The target is a serine protease from a Planctomycetota bacterium.

Target sequence: MTDLAPILDACGILVGTGADGQFSHLGTAWALGDGDWVAAWSAEEPPVDARLLRTCDGAVCEVTAWECEDGVAGFTSAPGPSALALATGRSLHKRDPLRALGYPSMIDHPAFRLHHGSLDPQRYVPYVCPWVLEGHLALFSSQDGWLVGRFYAGMAGGPVIDQAGDVVGVLIDGSDSDHHPPLARFRRLV

Starting nanobody, numbered sequentially along the chain: QVQLQESGGGLVQAGGSLRLSCAASGGTEVLRYMAWFRQAPGKAREFAAGIRIRSGSTDYEDSVKGRFTISRDNAKNTMYLQMNSLKPEDTAVYYCAAEGLLDFILSGPKSPYGYWGKGTQVTVSS

This is the structural model for those sequences.
């Protein structure tokens, strides 16, 4: 079982201006190395005033070179102390043990929302808590996988990793109901 | 959208030299790697040389090592291939190719080059 500390050191939060014009937790991002970062993004317009909140040290970093395709975004920002690698060539099988990491949004938390509209990103740091889903691959298609586990808003963009700590996918969204366990959907990168 | 335009091809005698250029335009900040491929008549397109944009690190196919030099002018967003000691077997259409971050990430095990030029002919006479 791979230690999570280097993986968490490779993660951050994409923050910016939401659709309502207010400070927003846009999603989770992770470093691929050499200043390359990966996130999730489905809107046609790029995010407004996006910054990377690097969670290992709380630094607020510029976001440049934004590109988005198939719900996955790539951008350039300051490199962190750690980076993740793709699990290139990995085959996925049902019941594979997988983990996913992300940062649920704390924007609506009562202790925070008093500052919502004008918050400096660095003031968000004390409310940030990493969330780890540990489960198995329930099902998959050619493009997506579904991990057993509860997805929370803000986790989109987070890495889905195998037992070696290599990335097999990017978190997109989730579903649950009274009729099935919670599932977190990811875009496959393998 | 990134666009790549090659130039500098032509006819040259064996032992001669040519310098190919590939100008990149349109959103080039997303690019990570640029490369030259070549395709001789009736053969598959093959990698010749590549350069990592940020580090400047280079890669060469064995048959061109020592004869070809790839370089990049960051200010002009232009990649160059200096071809020396040319041989008749270097005759091919030379293509500029580029890889963005998402091309690499989303391509999986297949080729990550999402951007290609139209090619420039190099002919080396005996």
């Amino acid at each position: 079982m791979t230690d999570l500390a280097p993986i968490l050191d490779a993660c951050g939060i994409l923050v910016g201006t939401g659709a309502d014009g207010q400070f927003s937790h846009l999603g989770t991002a992770w470093a691929l190395g050499d200043g390359d970062w990966v996130a999730a993004w489905s809107a046609e317009e790029p995010p407004v005033d996006a910054r990377l909140l690097r969670t290992c040290d709380g630094a607020v970093c510029e976001v440049t070179a934004w590109e988005c395709e198939d719900g996955v975004a790539g951008f350039t920002s300051a490199p962190g102390p750690s980076a993740l690698a793709l699990a290139t060539g990995r085959s996925l099988h049902k019941r594979d043990p997988l983990r996913a990491l992300g940062y649920p949004s704390m924007i609506d938390h009562p202790a925070f929302r008093l500052h919502h509209g004008s918050l400096d990103p660095q003031r968000y740091v004390p409310y940030v808590c990493p969330w780890v889903l540990e489960g198995h691959l329930a099902l998959f298609s050619s493009q997506d996988g579904w991990l057993v586990g509860r997805f929370y808003a803000g986790m989109a963009g987070g890495p889905v990793i195998d037992q070696a700590g290599d990335v097999v996918g990017v978190l997109i969204d989730g579903s649950d109901s009274d009729h099935h366990p919670p599932l977190a959907r990811f875009r496959r990168l393998v | 959208q990134v666009q790549l335009q090659e130039s500098g091809g032509g006819l040259v005698q064996a032992g001669g030299s040519l310098r190919l250029s590939c100008a990149a335009s349109g959103g080039t900040e997303v690019l990570r790697y640029m490369a030259w491929f070549r395709q001789a008549p009736g053969k598959a397109r093959e990698f010749a040389a590549g350069i990592r944009i940020r580090s400047g690190s280079t890669d060469y196919e064995d048959s061109v090592k020592g004869r070809f030099t790839i370089s990049r002018d960051n200010a002009k967003n232009t990649m160059y291939l200096q071809m020396n000691s040319l041989k008749p077997e270097d005759t091919a259409v030379y293509y500029c190719a580029a890889e963005g971050l998402l091309d690499f990430i989303l391509s999986g095990p297949k080729s990550p080059y999402g951007y290609w030029g139209k090619g420039t002919q190099v002919t080396v006479s005996s």

All structures and binding outcomes described here are predicted by computer rather than measured in a laboratory.

## Trial 1

Problem: The parent, meaning the best design so far, is initially the starting nanobody. Its CDR2 Arg54 forms a salt bridge with target Asp36 and hydrogen bonds with Thr76 and the Asp34 backbone. Its CDR3 Ile105 touches target Leu32 and Leu189. What do Arg54Lys and Ile105Leu do together?

Solution: The variant roughly matches the parent in silico and is set aside. Lys54 keeps target Asp36 and Thr76 but loses Asp34, while Leu105 trades Leu32 for Val38 and Leu86. Preserving charge and hydrophobicity probably limits the effect.

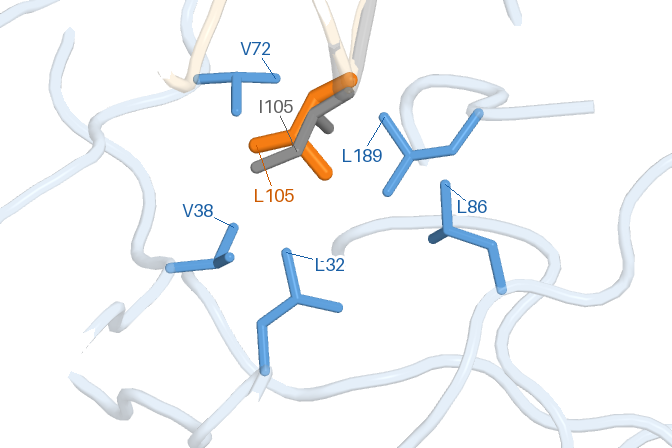
Ile105Leu near target Leu32, Val38, Leu86 and Leu189, with the old side chain gray, the new one orange and target residues blue. In every panel, a dashed line is a polar contact in that particular model; a bond that most other predictions lack is treated as absent in the text.

## Trial 2

Problem: Binder Val30, in CDR1, rests against target Ala65 and Glu67, and CDR3 Tyr115 grazes Glu67. How does Val30Ala with Tyr115Val fare?

Solution: It underperforms in silico, so the parent stays. Neither smaller side chain maintains contact with the target. Lost packing is the likely cost, though either mutation could be responsible.

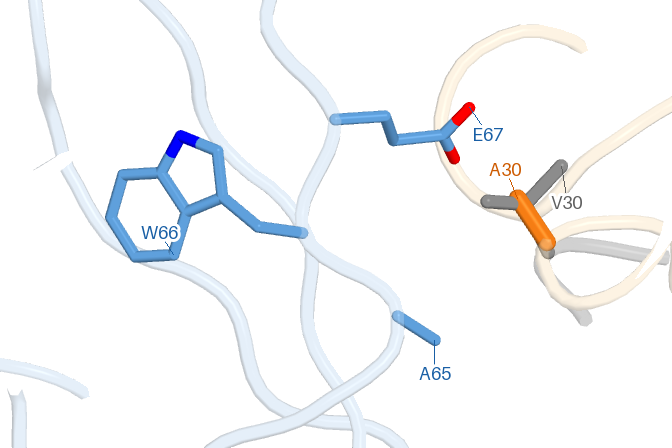
Val30Ala beside target Ala65, Trp66 and Glu67.

## Trial 3

Problem: Binder Lys110, in CDR3, has no lasting contact with the target. What follows from Lys110Arg?

Solution: The two designs are about level in silico, and the parent is retained. Arg110 also finds no partner, which may explain why the exchange matters little.

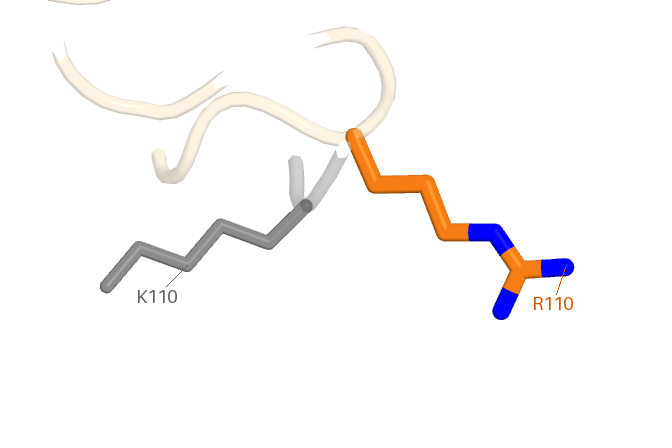
Lys110Arg, with no target residue close enough to draw.

## Trial 4

Problem: In CDR3, Leu102 lies across target Glu67, Cys68, Glu69, Val72 and Ala73, and Leu106 touches Glu69 and Val72. What happens with Leu102Phe and Leu106Ala?

Solution: This pair underperforms badly in silico and is dropped. The binder cannot be placed reliably, so its new contacts are unknown. Enlarging one leucine while shortening its neighbor may spoil their joint fit.

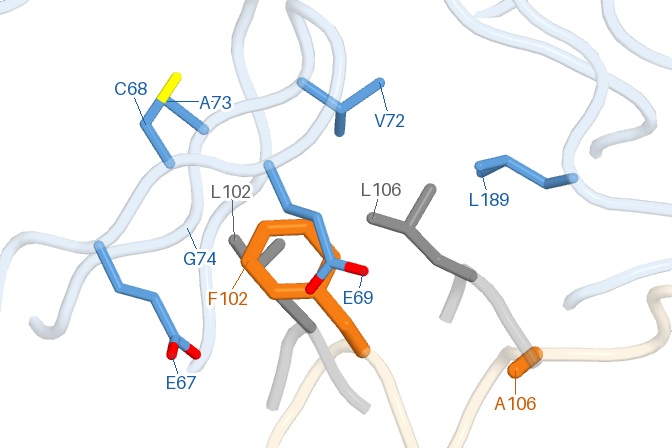
Leu102Phe and Leu106Ala near target Glu67, Cys68, Glu69, Val72 and Ala73.

## Trial 5

Problem: Binder Val30 touches target Ala65 and Glu67, while CDR3 Leu101 sits against target Asp36 and Gly74. How do Val30Trp and Leu101Gln affect the design?

Solution: In silico, the variant underperforms by a wide margin and is discarded. No dependable binding arrangement emerges. Tryptophan may be too bulky, or glutamine too polar to replace leucine's packing.

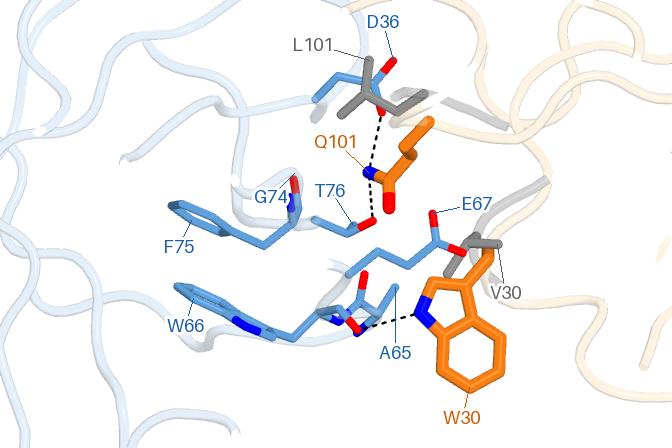
Val30Trp and Leu101Gln near target Asp36, Ala65, Glu67 and Gly74.

## Trial 6

Problem: Binder Gly100, in CDR3, makes no sustained target contact. What does Gly100Thr do?

Solution: It outperforms the parent in silico and replaces it. Thr100 lies against target Glu67 and hydrogen bonds to it. Binder Arg52 gains salt bridges with target Asp34 and Asp36, and binder Asp103 is no longer close to the like-charged target Glu69. Threonine probably helps by supplying a hydroxyl for an acidic partner, and may also steady the loop.

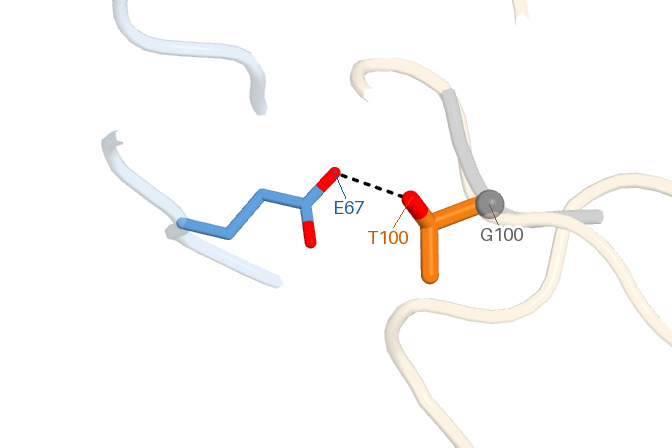
Gly100Thr beside target Glu67.

## Trial 7

Problem: Binder Arg54 engages target Asp34, Asp36 and Thr76, and binder Leu101 touches target Asp36 and Gly74. What is the effect of Arg54Glu with Leu101Phe?

Solution: The result underperforms severely in silico, leaving the parent in place. Glu54 disengages, and binder Arg52 loses its salt bridges. Phe101 reaches further, adding target Leu32, Val38 and a backbone hydrogen bond to Glu67. Reversing a charge beside the target's aspartates plausibly outweighs those gains, although neither mutation is tested alone.

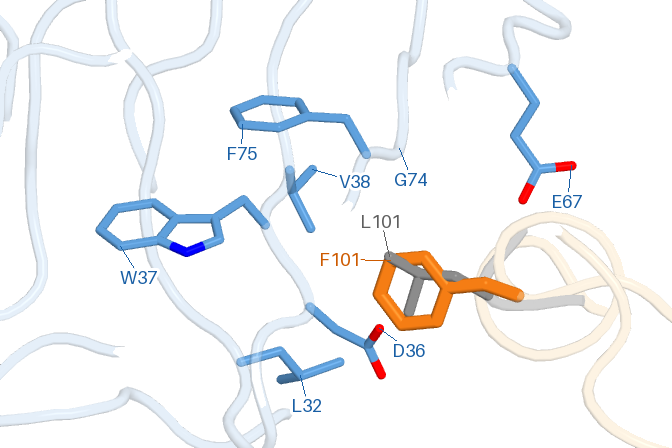
Leu101Phe among target Leu32, Asp36, Val38, Glu67 and Gly74.

## Trial 8

Problem: In the present parent, binder Ile105 contacts target Val38 and Leu86. How does Ile105Asp compare?

Solution: Ile105Asp underperforms in silico and is not kept. The binder shifts, Asp105 hydrogen bonds to target Thr88, and CDR1 loses touch with target Ala65. A charged group is costly to bury among hydrophobic side chains, which probably drives the rearrangement.

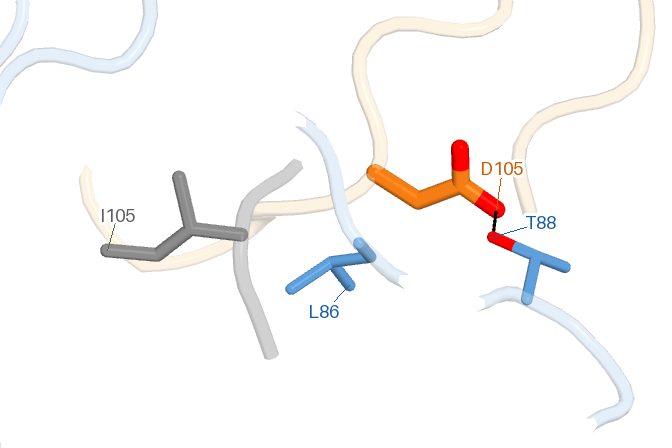
Ile105Asp near target Leu86 and Thr88, with the old binder superimposed on the new pose.

## Trial 9

Problem: Binder Arg54 holds target Asp34, Asp36 and Thr76, whereas CDR3 Pro109 has no stable contact. What comes of Arg54Lys with Pro109Val?

Solution: The combination outperforms in silico and becomes the parent, with Thr100 retained. Lys54 preserves the salt bridge and hydrogen bonds, adding one to the target Gly35 backbone. Val109 reaches target Leu189 and Val190, and binder Leu101 gains target Phe75. Extra hydrophobic packing and a well-placed positive charge may both contribute, and their effects cannot be separated.

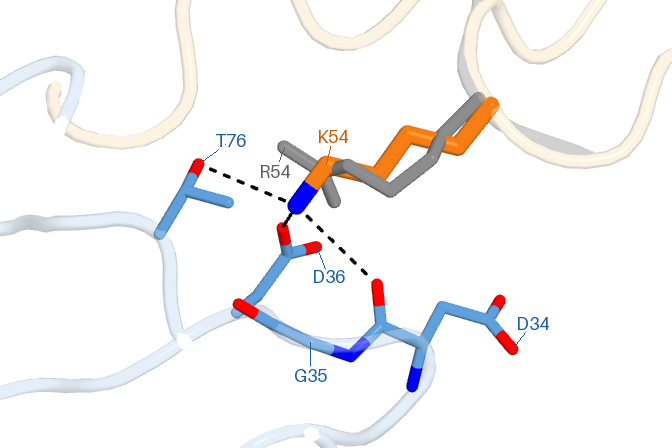
Arg54Lys beside target Asp34, Gly35, Asp36 and Thr76.

## Trial 10

Problem: Binder Glu29, in CDR1, touches target Ala65, and binder Lys110 now forms a salt bridge with target Glu69. How do Glu29Asn and Lys110Arg fare?

Solution: Performance in silico is essentially unchanged, and neither is adopted. Both new residues keep the same partners. The Ala65 contact apparently needs no charge, and either basic side chain can pair with Glu69.

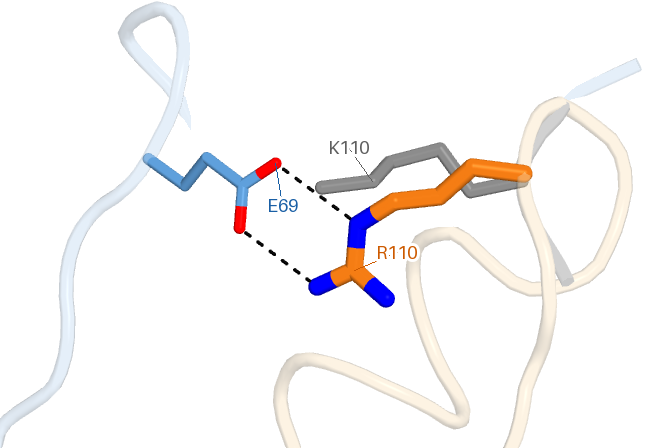
Lys110Arg beside target Glu69.

## Trial 11

Problem: Binder Glu29 still rests against target Ala65. What does Glu29Asp do?

Solution: It roughly ties with the parent in silico, so Glu29 remains. Asp29 still reaches target Ala65, suggesting that a shorter side chain is sufficient here.

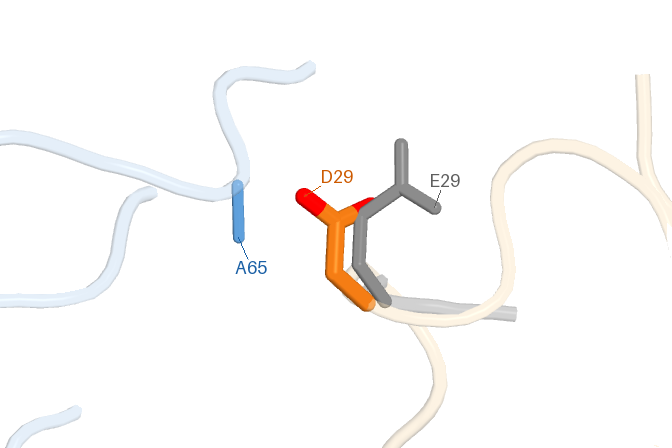
Glu29Asp beside target Ala65.

## Trial 12

Problem: Binder Leu102 covers target Glu67 to Glu69, Val72 and Ala73, while CDR3 Gly108 only brushes target Leu189 and Val190. What happens with Leu102Tyr and Gly108Phe?

Solution: The double mutant greatly underperforms in silico and is rejected. Its position on the target is too uncertain to assign contacts. Either ring might crowd the interface, and losing glycine might distort the loop.

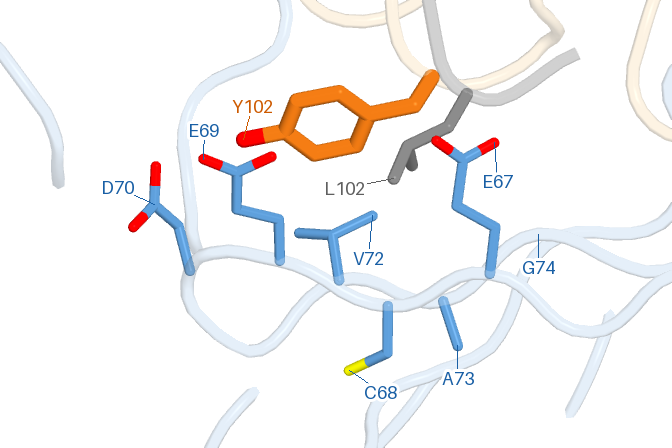
Leu102Tyr near target Glu67, Cys68, Glu69, Val72 and Ala73.

## Trial 13

Problem: Binder Ile105 now nestles against target Leu32, Val38 and Leu189. How does Ile105Leu do by itself?

Solution: Alone, it underperforms in silico, and isoleucine stays. Leu105 exchanges target Leu32 for Leu86, while binder Leu101, Leu106 and Val109 lose target Phe75, Val72 and Leu189, respectively. Leucine's different branching seems to disturb neighboring packing. The even result in trial 1 involved another parent and an accompanying Arg54Lys, either of which could mask this cost.

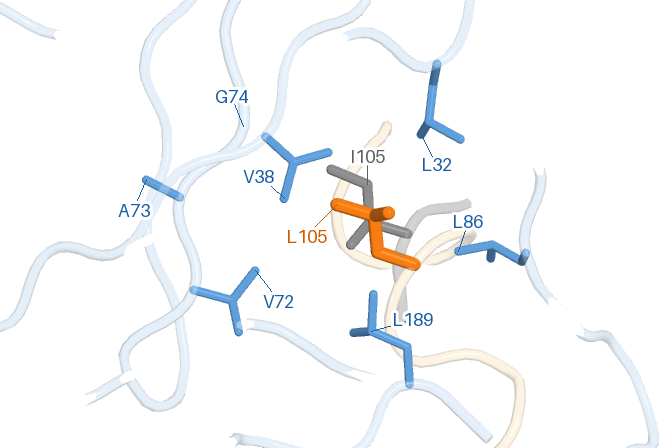
Ile105Leu among target Leu32, Val38, Leu86 and Leu189.

## Trial 14

Problem: Binder Arg32, in CDR1, and Lys54 both form salt bridges with target Asp36. Lys54 also hydrogen bonds to target Asp34, Gly35 and Thr76. What follows from Arg32Glu with Lys54Tyr?

Solution: In silico, this design underperforms heavily, and the parent stands. Glu32 puts a negative charge near target Asp36, and Tyr54 makes no lasting contact. As in trial 7, removing positive charge from this acidic patch is the likely problem.

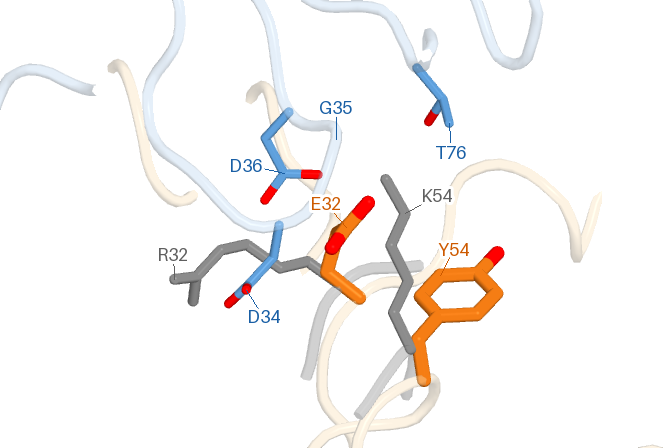
Arg32Glu and Lys54Tyr near target Asp34, Gly35, Asp36 and Thr76.

## Trial 15

Problem: Binder Val30 sits against target Ala65 and Glu67. What is the effect of Val30Asp?

Solution: The mutant underperforms in silico and is not carried forward. Asp30 still touches target Glu67, but their like charges probably repel. Binder residues 29 and 30 both lose target Ala65, and binder Leu102 loses target Ala73.

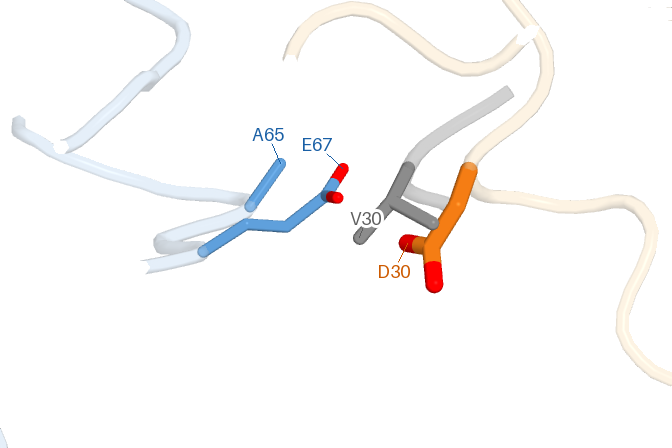
Val30Asp beside target Ala65 and Glu67.

## Trial 16

Problem: Binder Gly108 skims target Leu189 and Val190, and binder Lys110 pairs with target Glu69. How does Gly108Val with Lys110Arg compare?

Solution: The parent is kept, because the variant underperforms in silico. Val108 meets target Val190 and Arg110 preserves the salt bridge, but binder Ile105 trades target Leu32 and Leu189 for Leu86. Since Lys110Arg appears tolerated in trials 3 and 10, valine is the likelier cause, perhaps by reshaping the loop.

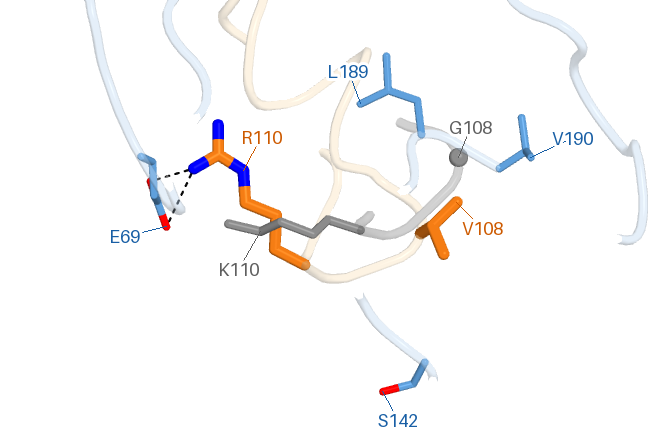
Gly108Val and Lys110Arg near target Glu69, Leu189 and Val190.

## Trial 17

Problem: Binder Glu29 touches target Ala65, and binder Leu102 spans target Glu67 to Glu69, Val72 and Ala73. What do Glu29Gly and Leu102Phe do together?

Solution: They underperform sharply in silico and are discarded. Gly29 only grazes target Glu67. Phe102 keeps leucine's partners and adds a backbone hydrogen bond to Glu67, but binder Thr100 loses its own bond to that residue. The ring may displace its neighbors, though the contacts do not fully explain so large a drop, and glycine may contribute.

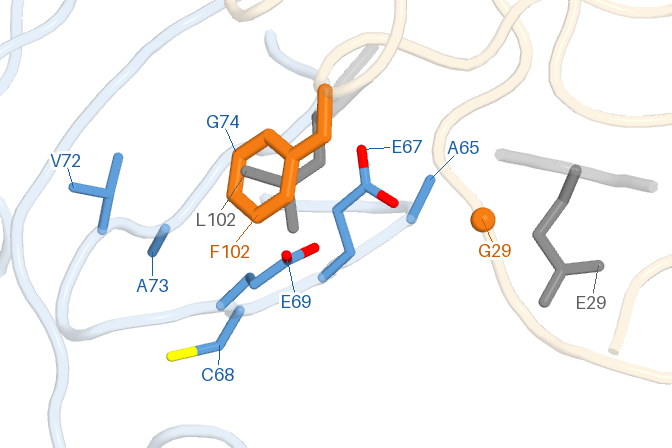
Glu29Gly and Leu102Phe near target Ala65, Glu67, Glu69 and Val72.

## What the target wants

The best design comes from trial 9 and carries Arg54Lys, Gly100Thr and Pro109Val. It far outperforms the starting nanobody in silico, with moderate confidence in the predicted interface.

Final sequence: QVQLQESGGGLVQAGGSLRLSCAASGGTEVLRYMAWFRQAPGKAREFAAGIRIKSGSTDYEDSVKGRFTISRDNAKNTMYLQMNSLKPEDTAVYYCAAETLLDFILSGVKSPYGYWGKGTQVTVSS

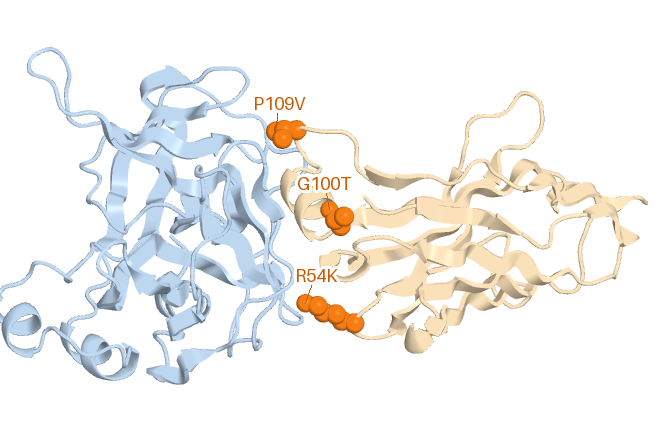
The final complex, with the target pale blue, the binder pale orange and side chains that differ from the start as orange spheres.

The predictions favor positive side chains facing the target's acidic residues: binder Arg32 and Lys54 at Asp36, Arg52 at Asp34, and lysine or arginine at 110 near Glu69. At binder position 100, they favor threonine, which hydrogen bonds to target Glu67.

Elsewhere they favor hydrophobic packing. Binder Leu101 meets target Gly74 and Phe75, while Leu102 and Leu106 cover the surface around target Glu69 and Val72. Binder Phe104, Ile105 and Val109 share the patch formed by target Leu32, Val38, Leu86, Leu189 and Val190. In CDR1, valine suits position 30, while 29 accepts glutamate, aspartate or asparagine.

The predictions disfavor aspartate at binder positions 30 and 105, and even leucine at 105 in the final design. Losing positive charge at 32 or 54, placing an aromatic ring at 102 and replacing Gly108 also look unfavorable, though these changes are tested only alongside other mutations.